Student: How does a binder grip a surface that mixes greasy side chains with acids and bases? That is the problem posed by this site on a DUF6908 domain-containing protein from Halobacteria, and our binder is a nanobody, numbered sequentially along its chain.

Target: MEAIKEILASLGIESIEEMTVNESYTIEVYGYEDLTIEKIGPSRVSVAHHYVQRGDLMSDPEIVFHIDNGEWRPVRYTQHPGIHQHNPAGVDVEDFVTQWCENIREQGFVDAAKEMSEGC

Starting nanobody: QVQLVESGGGLVQAGGSLRLSCAASGSIGSMKHMGWYRQAPGKERELVAAILSSGRALYADSVKGRFTISRDNAKNTVYLQMNSLKPEDTAVYYCNFESYEFYGDYVGDDTYWGKGTPVTVSS

Modelled complex:
């Protein structure tokens, strides 16, 4: 999750231990669903796009990571419709995570996060 | 366990306004979102508005510009201000609360629903 670590670093977060539970950052890029990074529990971070479709709240996707000594292990993967995977030892989504990280960068979320930190 | 109590429903004329509230009590965990769904007779339950833990509000297209969701974190209460009501808004409105629940290394979701508060909009 190199792009997510870059986003957090731009916002002054060098490790998830610096975040409190429920602390979240929403990155907006015109033309794409907002990206939210949230600490949801001890050593657990959710990275997600949320939107509304046909009368329902959707995730496309949400991945919950367990972070141990700076290593981000995906443990829950949700992509509506119909995809839910959960394994505390890790879900096998490495190819997806790699592509998603590249998309996040190419869509401008890393640059948008840098602009948020410079807006002071 | 979380209990949800809705209030504010009733009968109103088209063009009128109502304000719904939903108070959450009990063992409030790590919130994912709170919000409102509605169900008219013979139809599927549909999202009206949700407020995420980040404070972001999301709306169904049919209510954008007319309804506003807000949250009072100190009281664990969400409000739905419904303006410019139409007969098509007639439904039972349900409060919804979702949270993350942790069981050791397992990351689960808990989902809670209120009993519903009826809203009738007459022409």
């Amino acid at each position: 999750m190199e792009a997510i670590k870059e986003i957090l670093a731009s916002l002054g977060i060098e490790s998830i231990e610096e975040m409190t539970v429920n602390e979240s950052y929403t990155i907006e890029v015109y033309g794409y669903e907002d990206l939210t990074i949230e600490k949801i529990g001890p050593s657990r971070v959710s990275v997600a796009h949320h939107y509304v479709q046909r009368g329902d709240l959707m995730s496309d996707p949400e991945i919950v990571f367990h972070i141990d000594n700076g290593e981000w292990r995906p443990v829950r993967y949700t992509q509506h419709p119909g995809i839910h995977q959960h394994n505390p030892a890790g879900v096998d989504v490495e190819d997806f995570v790699t592509q998603w990280c590249e998309n996040i960068r190419e869509q401008g979320f890393v640059d948008a996060a840098k602009e948020m930190s410079e807006g002071c | 366990q979380v209990q949800l109590v809705e209030s504010g429903g009733g009968l109103v004329q088209a063009g009128g306004s109502l304000r719904l509230s939903c108070a959450a009590s009990g063992s409030i965990g790590s919130m994912k979102h709170m919000g409102w769904y509605r169900q008219a007779p013979g139809k599927e339950r549909e999202l009206v508005a949700a407020i995420l833990s980040s404070g972001r509000a999301l709306y169904a297209d049919s209510v954008k510009g007319r309804f506003t969701i807000s949250r009072d974190n100190a009281k664990n209460t969400v409000y739905l201000q419904m303006n410019s009501l139409k007969p098509e808004d007639t439904a039972v409105y349900y409060c919804n609360f979702e949270s993350y629940e942790f069981y050791g290394d397992y990351v689960g979701d808990d989902t809670y629903w209120g009993k519903g508060t009826p809203v009738t909009v007459s022409s």

Tutor: It has to cover nonpolar patches, mostly on strands, while leaving polar groups with partners or access to water. Every structure and binding effect here is computed, not measured.

Student: Assess whether S53H, in the binder's CDR2, damages binding to the target.

Tutor: It doesn't; predicted binding is stable. Ser53 hydrogen-bonds to the target's Glu38, whereas histidine rests against Glu38 and Asn22 and bonds to the Asn22 backbone. The trade seems even, so the starting design remains the running best.

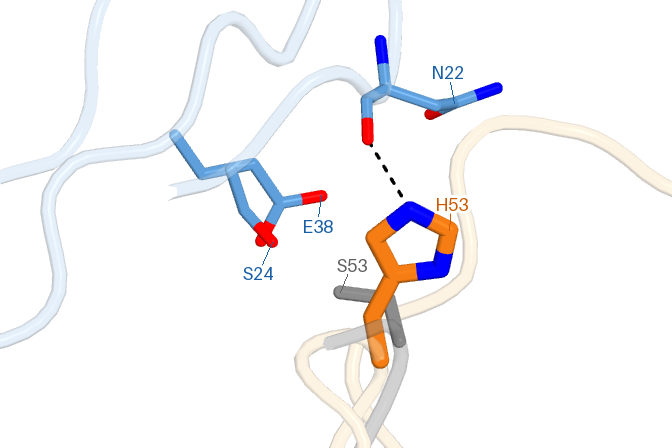
S53H beside target Asn22, Ser24 and Glu38, with the old side chain gray, the new one orange and target residues blue. Throughout, dashed lines are the polar contacts of just the one model drawn; the text counts only contacts that most of the models share.

Student: Does Y100W+G108A, in CDR3, cost us anything?

Tutor: No cost; modelled binding holds. Tyr100 touches the target's Ile40 and hydrogen-bonds to Glu62. Tryptophan gives up that bond but spreads across Ile40, Glu62, Val64 and Arg76, which may compensate. Gly108 only grazes Arg76, and alanine finds no lasting contact. Neither mutation is kept.

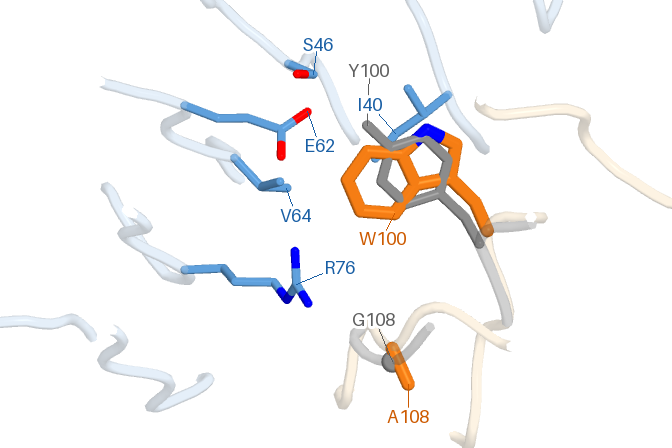
Y100W+G108A with target Ile40, Ser46, Glu62, Val64 and Arg76.

Student: Does R56Y+L58F, in CDR2, undermine what the running best already does well?

Tutor: No, it builds on it, with better predicted binding. Arg56 forms a salt bridge with the target's Asp34 and bonds to the His50 backbone. Tyrosine loses those, but hydrogen-bonds to Asp34 and also lies against Thr26 and Glu28. Leu58 meets the target's Val52, while phenylalanine adds His50 and Leu57. Broader coverage by the rings probably helps, though we can't divide the credit. Both go forward.

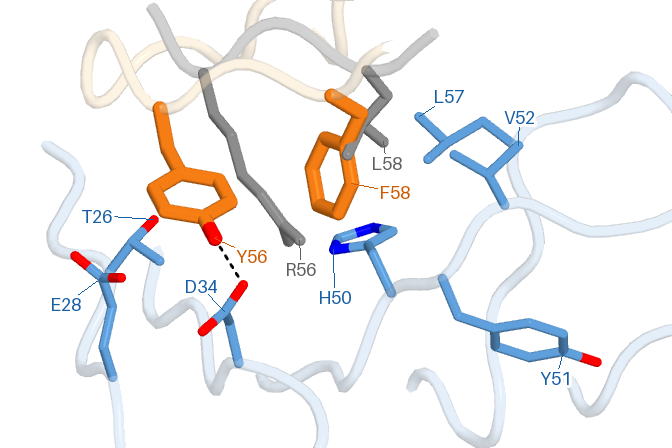
R56Y+L58F with target Thr26, Glu28, Asp34, His50, Val52 and Leu57.

Student: Assess whether H33T+Y100F, in CDR1 and CDR3, damages binding.

Tutor: It doesn't; computed binding is about level. His33 leans on the target's Leu57, which threonine hardly reaches. In the running best, Tyr100 hydrogen-bonds to the target's Ser46 and Glu62. Phenylalanine can't, yet still touches both, along with Ile40. The ring may matter more than its hydroxyl. The running best is unchanged.

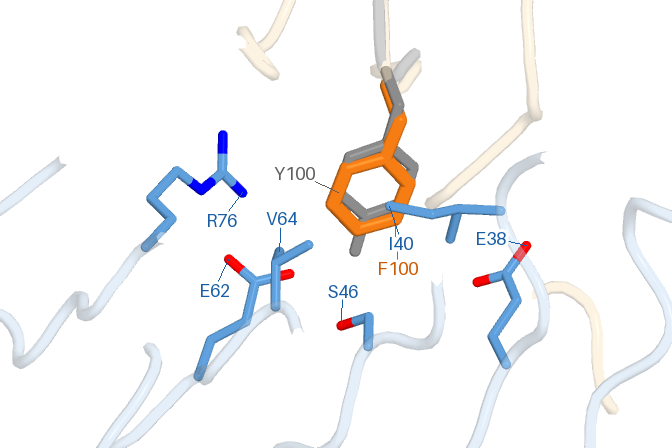
Y100F with target Ile40, Ser46, Glu62 and Arg76.

Student: Does L52S, in CDR2, cost us anything?

Tutor: Yes, predicted binding falls sharply. The binder's Leu52 sits against the target's Thr36, and with serine no reliable bound arrangement emerges. Leucine's nonpolar bulk may fill a space or brace the loop as a small polar residue cannot. We keep leucine.

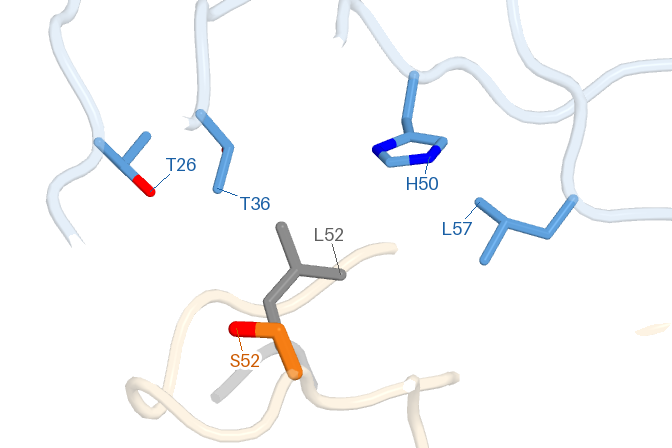
L52S with target Thr26, Thr36, His50 and Leu57.

Student: Does Y56S+F58H undermine the running best?

Tutor: Yes, modelled binding is weaker. Ser56 scarcely reaches the target's Thr26 and Asp34, losing tyrosine's hydrogen bond and its contact with Glu28. His58 retains the target's His50 and Leu57 but lets go of Val52. Shorter reach, a more polar ring, or both could be responsible. We keep neither.

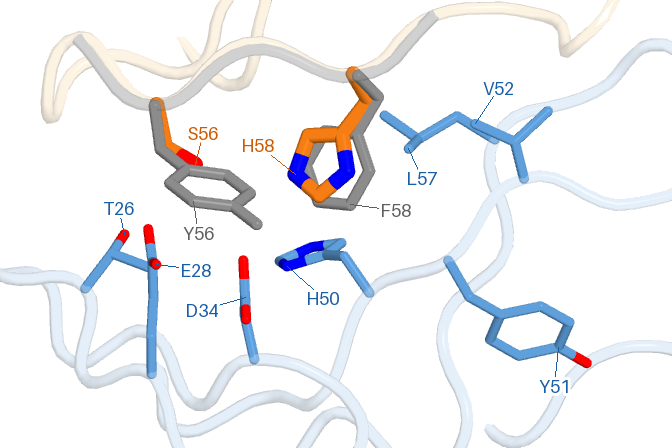
Y56S+F58H with target Thr26, Glu28, Asp34, His50, Val52 and Leu57.

Student: Assess whether S53A damages binding.

Tutor: It doesn't; predicted binding improves. Serine's hydrogen bond to the target's Glu38 disappears, and alanine only brushes Asn22, Ser24 and Glu38. The contacts don't explain the gain, though perhaps that bond never repays the cost of stripping water from its partners. Ala53 joins the running best.

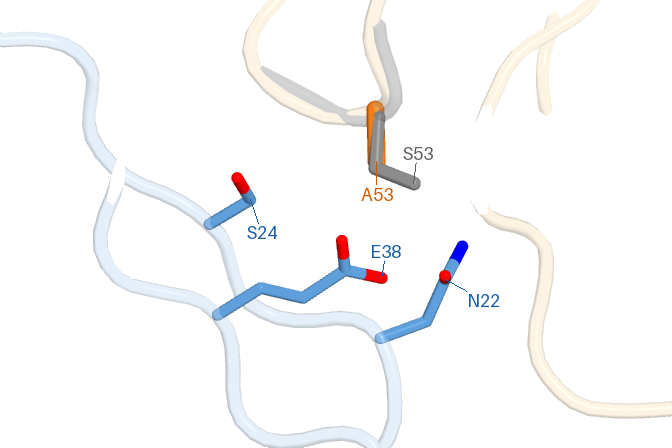
S53A with target Asn22, Ser24 and Glu38.

Student: Does G108D cost us anything?

Tutor: Yes, a great deal of computed binding. Like glycine, aspartate only skims the target's Arg76, and it brushes His86 without forming a salt bridge. The binder's Tyr100 also stops resting against the target's Glu62. Since the earlier mutant with Ala108 holds level, an unpaired charge next to the binder's Asp109 is a likelier problem than simply losing glycine. Gly108 stays.

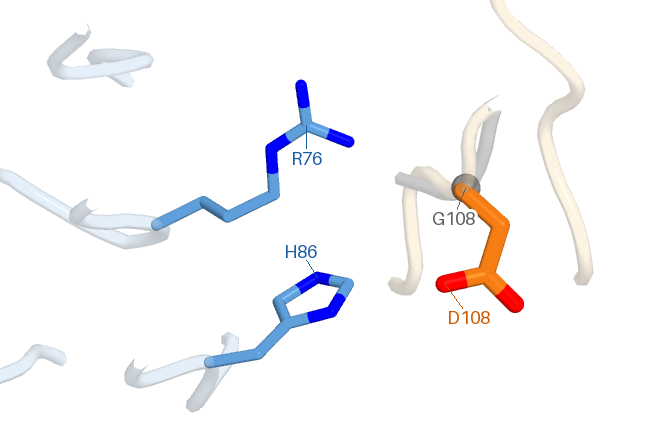
G108D with target Arg76 and His86.

Student: Does F58L+V107G undermine the running best?

Tutor: Yes, severely; the prediction no longer settles on a convincing complex. Phe58 covers the target's His50, Val52 and Leu57. Val107, in CDR3, touches Val64 and uses its backbone to bond to Arg76 and His86. Glycine could loosen that backbone, and the starting design does dock with Leu58, but neither mutation is isolated here. Both are dropped.

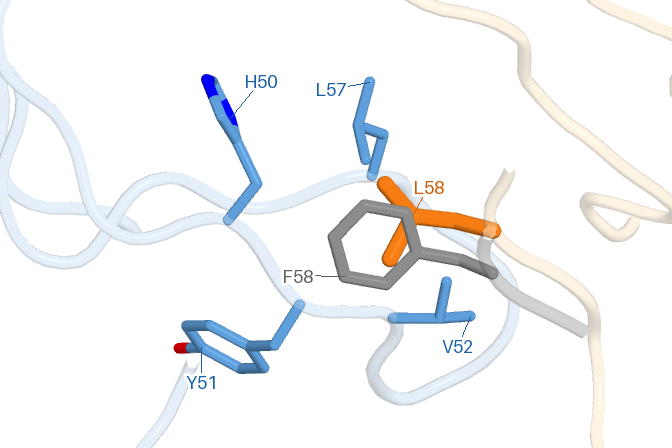
F58L with target His50, Tyr51, Val52 and Leu57.

Student: Assess whether Y100G+Y106F damages binding.

Tutor: It does; predicted binding suffers badly, with no trustworthy placement of the nanobody. Glycine removes the side chain that meets the target's Ile40, Ser46 and Glu62, while Tyr106, which lies against His86, loses only a hydroxyl. I suspect the missing ring, since mutants with Trp100 or Phe100 hold level, but can't clear Y106F. Both tyrosines stay.

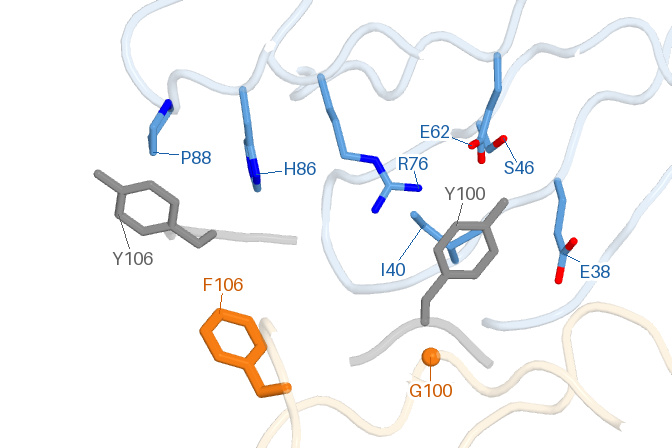
Y100G+Y106F laid onto the earlier design's pose, with target Ile40, Ser46, Glu62, His86 and Pro88.

Student: Does F58W+Y100R cost us anything?

Tutor: Yes, modelled binding drops steeply, and the docking becomes too uncertain to read new contacts. Tryptophan may be too large for phenylalanine's place by the target's His50, Val52 and Leu57. Arg100 might pair with Glu62, but would bring charge near the target's greasy Ile40 and positive Arg76. Either could be at fault, and neither is kept.

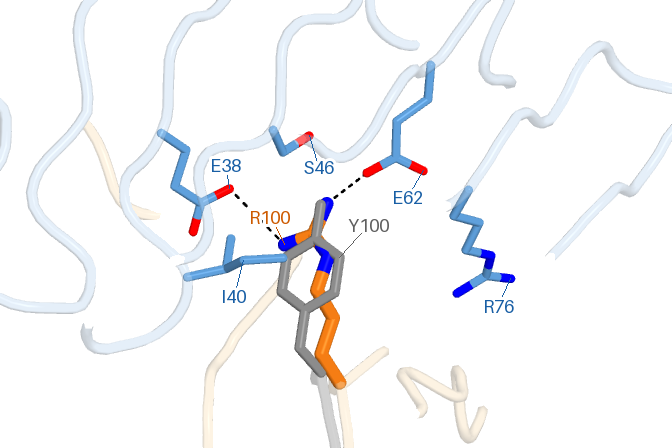
Y100R with target Glu38, Ile40, Ser46, Glu62 and Arg76.

Student: Does S54A, in CDR2, undermine the running best?

Tutor: Yes, predicted binding is much weaker. Ser54 nestles against the target's Ser24 and Tyr25 and hydrogen-bonds to Thr26. Alanine retains only Ser24, and the binder's Tyr56 slips off Glu28. New CDR3 backbone bonds to the target's Arg44 don't make up for it. Unlike the hydroxyl at position 53, this one appears to anchor the loop, so it stays.

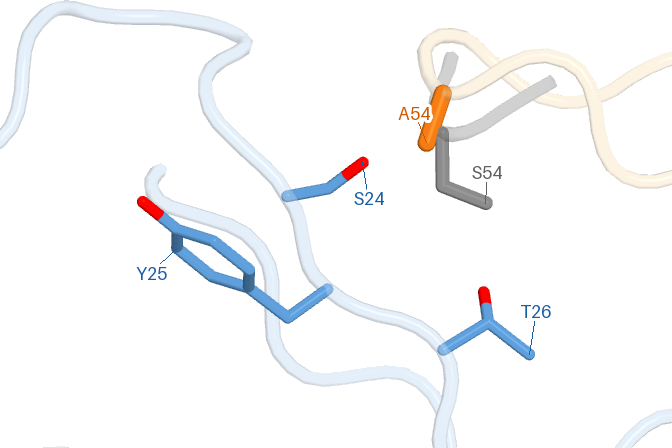
S54A with target Ser24, Tyr25 and Thr26.

Student: Assess whether Y56Q+F58Y damages binding.

Tutor: It doesn't; computed binding improves. Gln56 keeps contact with the target's Thr26 and Glu28, and hydrogen-bonds to Glu28 where tyrosine bonds to Asp34. Tyr58 takes over Asp34 with its hydroxyl while its ring still covers His50, Val52 and Leu57. Giving each acid its own donor plausibly explains the gain. Both enter the running best.

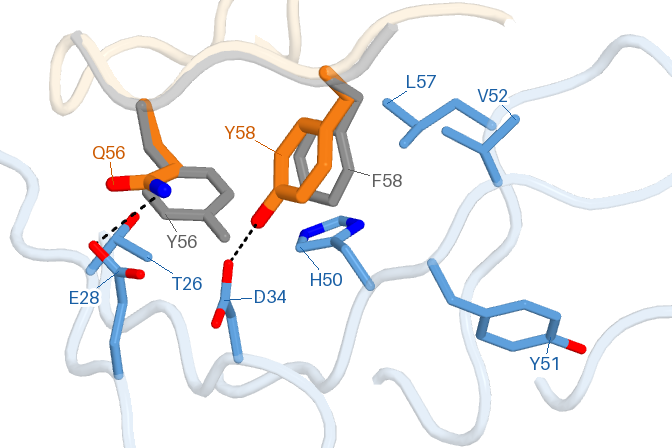
Y56Q+F58Y with target Thr26, Glu28, Asp34, His50, Val52 and Leu57.

Student: Does Y59F+D105E, in CDR2 and CDR3, cost us anything?

Tutor: No cost; predicted binding holds. Tyr59 merely grazes the target's Val52, and phenylalanine makes no persistent contact. Glu105, like aspartate, touches the target's Pro88 and bonds to Arg44 through the backbone, which probably makes side-chain length unimportant. With no gain, the running best stands.

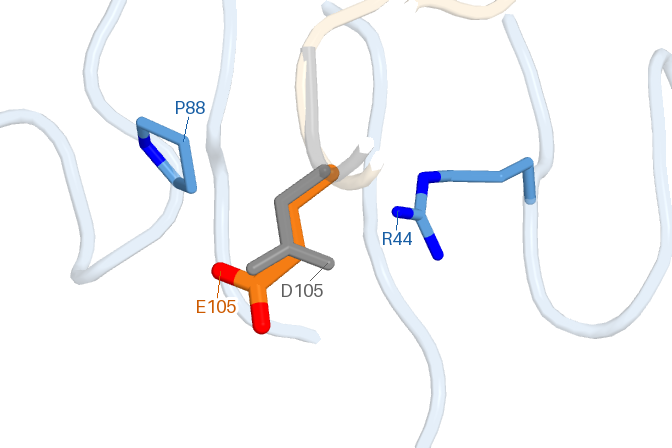
D105E with target Arg44 and Pro88.

Student: Does S30F+F102K, in CDR1 and CDR3, undermine the running best?

Tutor: Yes, modelled binding is far poorer. Ser30 touches the target's Ile40 and bonds to its backbone, whereas phenylalanine meets Val21 instead. Phe102 lies across the target's Ile40, Gly41 and Arg44, but lysine finds no steady partner, perhaps repelled by that arginine. Both mutations give up contact with Ile40, so their shares are unclear. Neither goes forward.

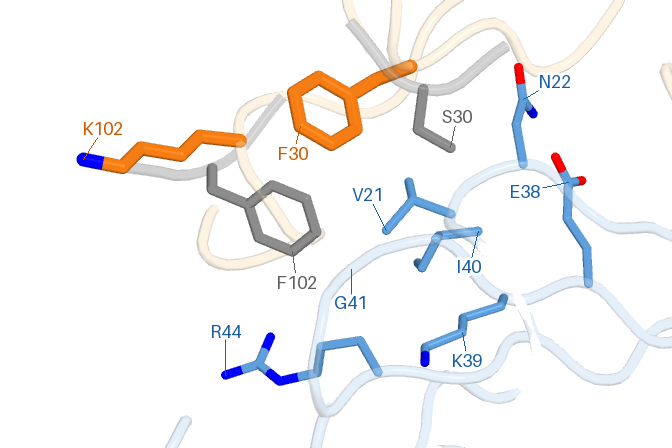
S30F+F102K with target Val21, Ile40, Gly41 and Arg44.

Student: Assess whether Y58F damages binding.

Tutor: It does; predicted binding suffers greatly. The ring still covers the target's His50, Val52 and Leu57, and adds Tyr51, but loses Asp34. Gln56 picks up bonds to Asp34 and Thr36, while the binder's Ser30, Leu52 and Ser54 each lose contact with a target partner. Phe58 serves well beside Tyr56, so the hydroxyl seems important specifically alongside Gln56, perhaps by holding the loop in register. Tyr58 stays.

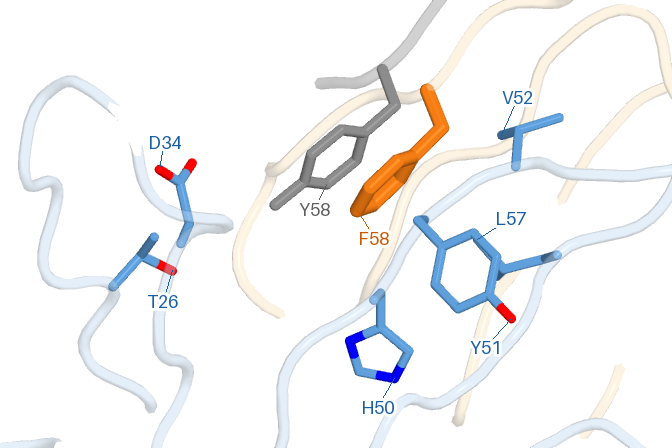
Y58F with target Asp34, His50, Tyr51, Val52 and Leu57.

Student: Which design comes out best overall?

Tutor: The one carrying S53A+R56Q+L58Y relative to the start. Its predicted binding is far better, and its interface is modelled with confidence.

Final nanobody: QVQLVESGGGLVQAGGSLRLSCAASGSIGSMKHMGWYRQAPGKERELVAAILASGQAYYADSVKGRFTISRDNAKNTVYLQMNSLKPEDTAVYYCNFESYEFYGDYVGDDTYWGKGTPVTVSS

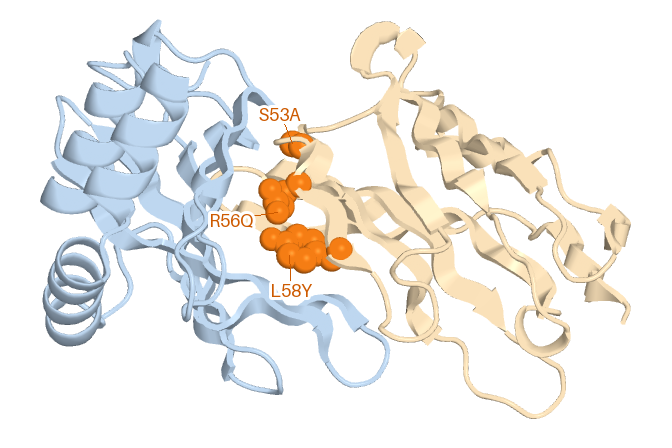
The final complex, with the target pale blue, the binder pale orange and side chains that differ from the start as orange spheres.

Student: So what does this target want from a binder?

Tutor: In CDR2, the predictions favor nonpolar Leu52 against the target's Thr36 and His50, a small alanine at 53, and Ser54's hydroxyl for Thr26. They favor neutral donors for the target's acids: Gln56 for Glu28, together with Tyr58 for Asp34, its ring covering His50, Val52 and Leu57.

In CDR3, they favor an aromatic residue at 100 by the target's Ile40 and Glu62. On evidence from paired mutations, they also favor keeping Phe102 and CDR1's Ser30 at Ile40, and Val107 with its backbone bonds to Arg76 and His86. The framework's Tyr37 and Leu47 engage the target's Gly55 to Leu57 stretch, though neither is tested.

The predictions argue against serine at binder position 52, aspartate at 108, and removing the hydroxyl from Ser54, or from Tyr58 when Gln56 is beside it. Less directly, they warn against glycine at 100 or 107 and against positive charges in place of the rings at 100 and 102.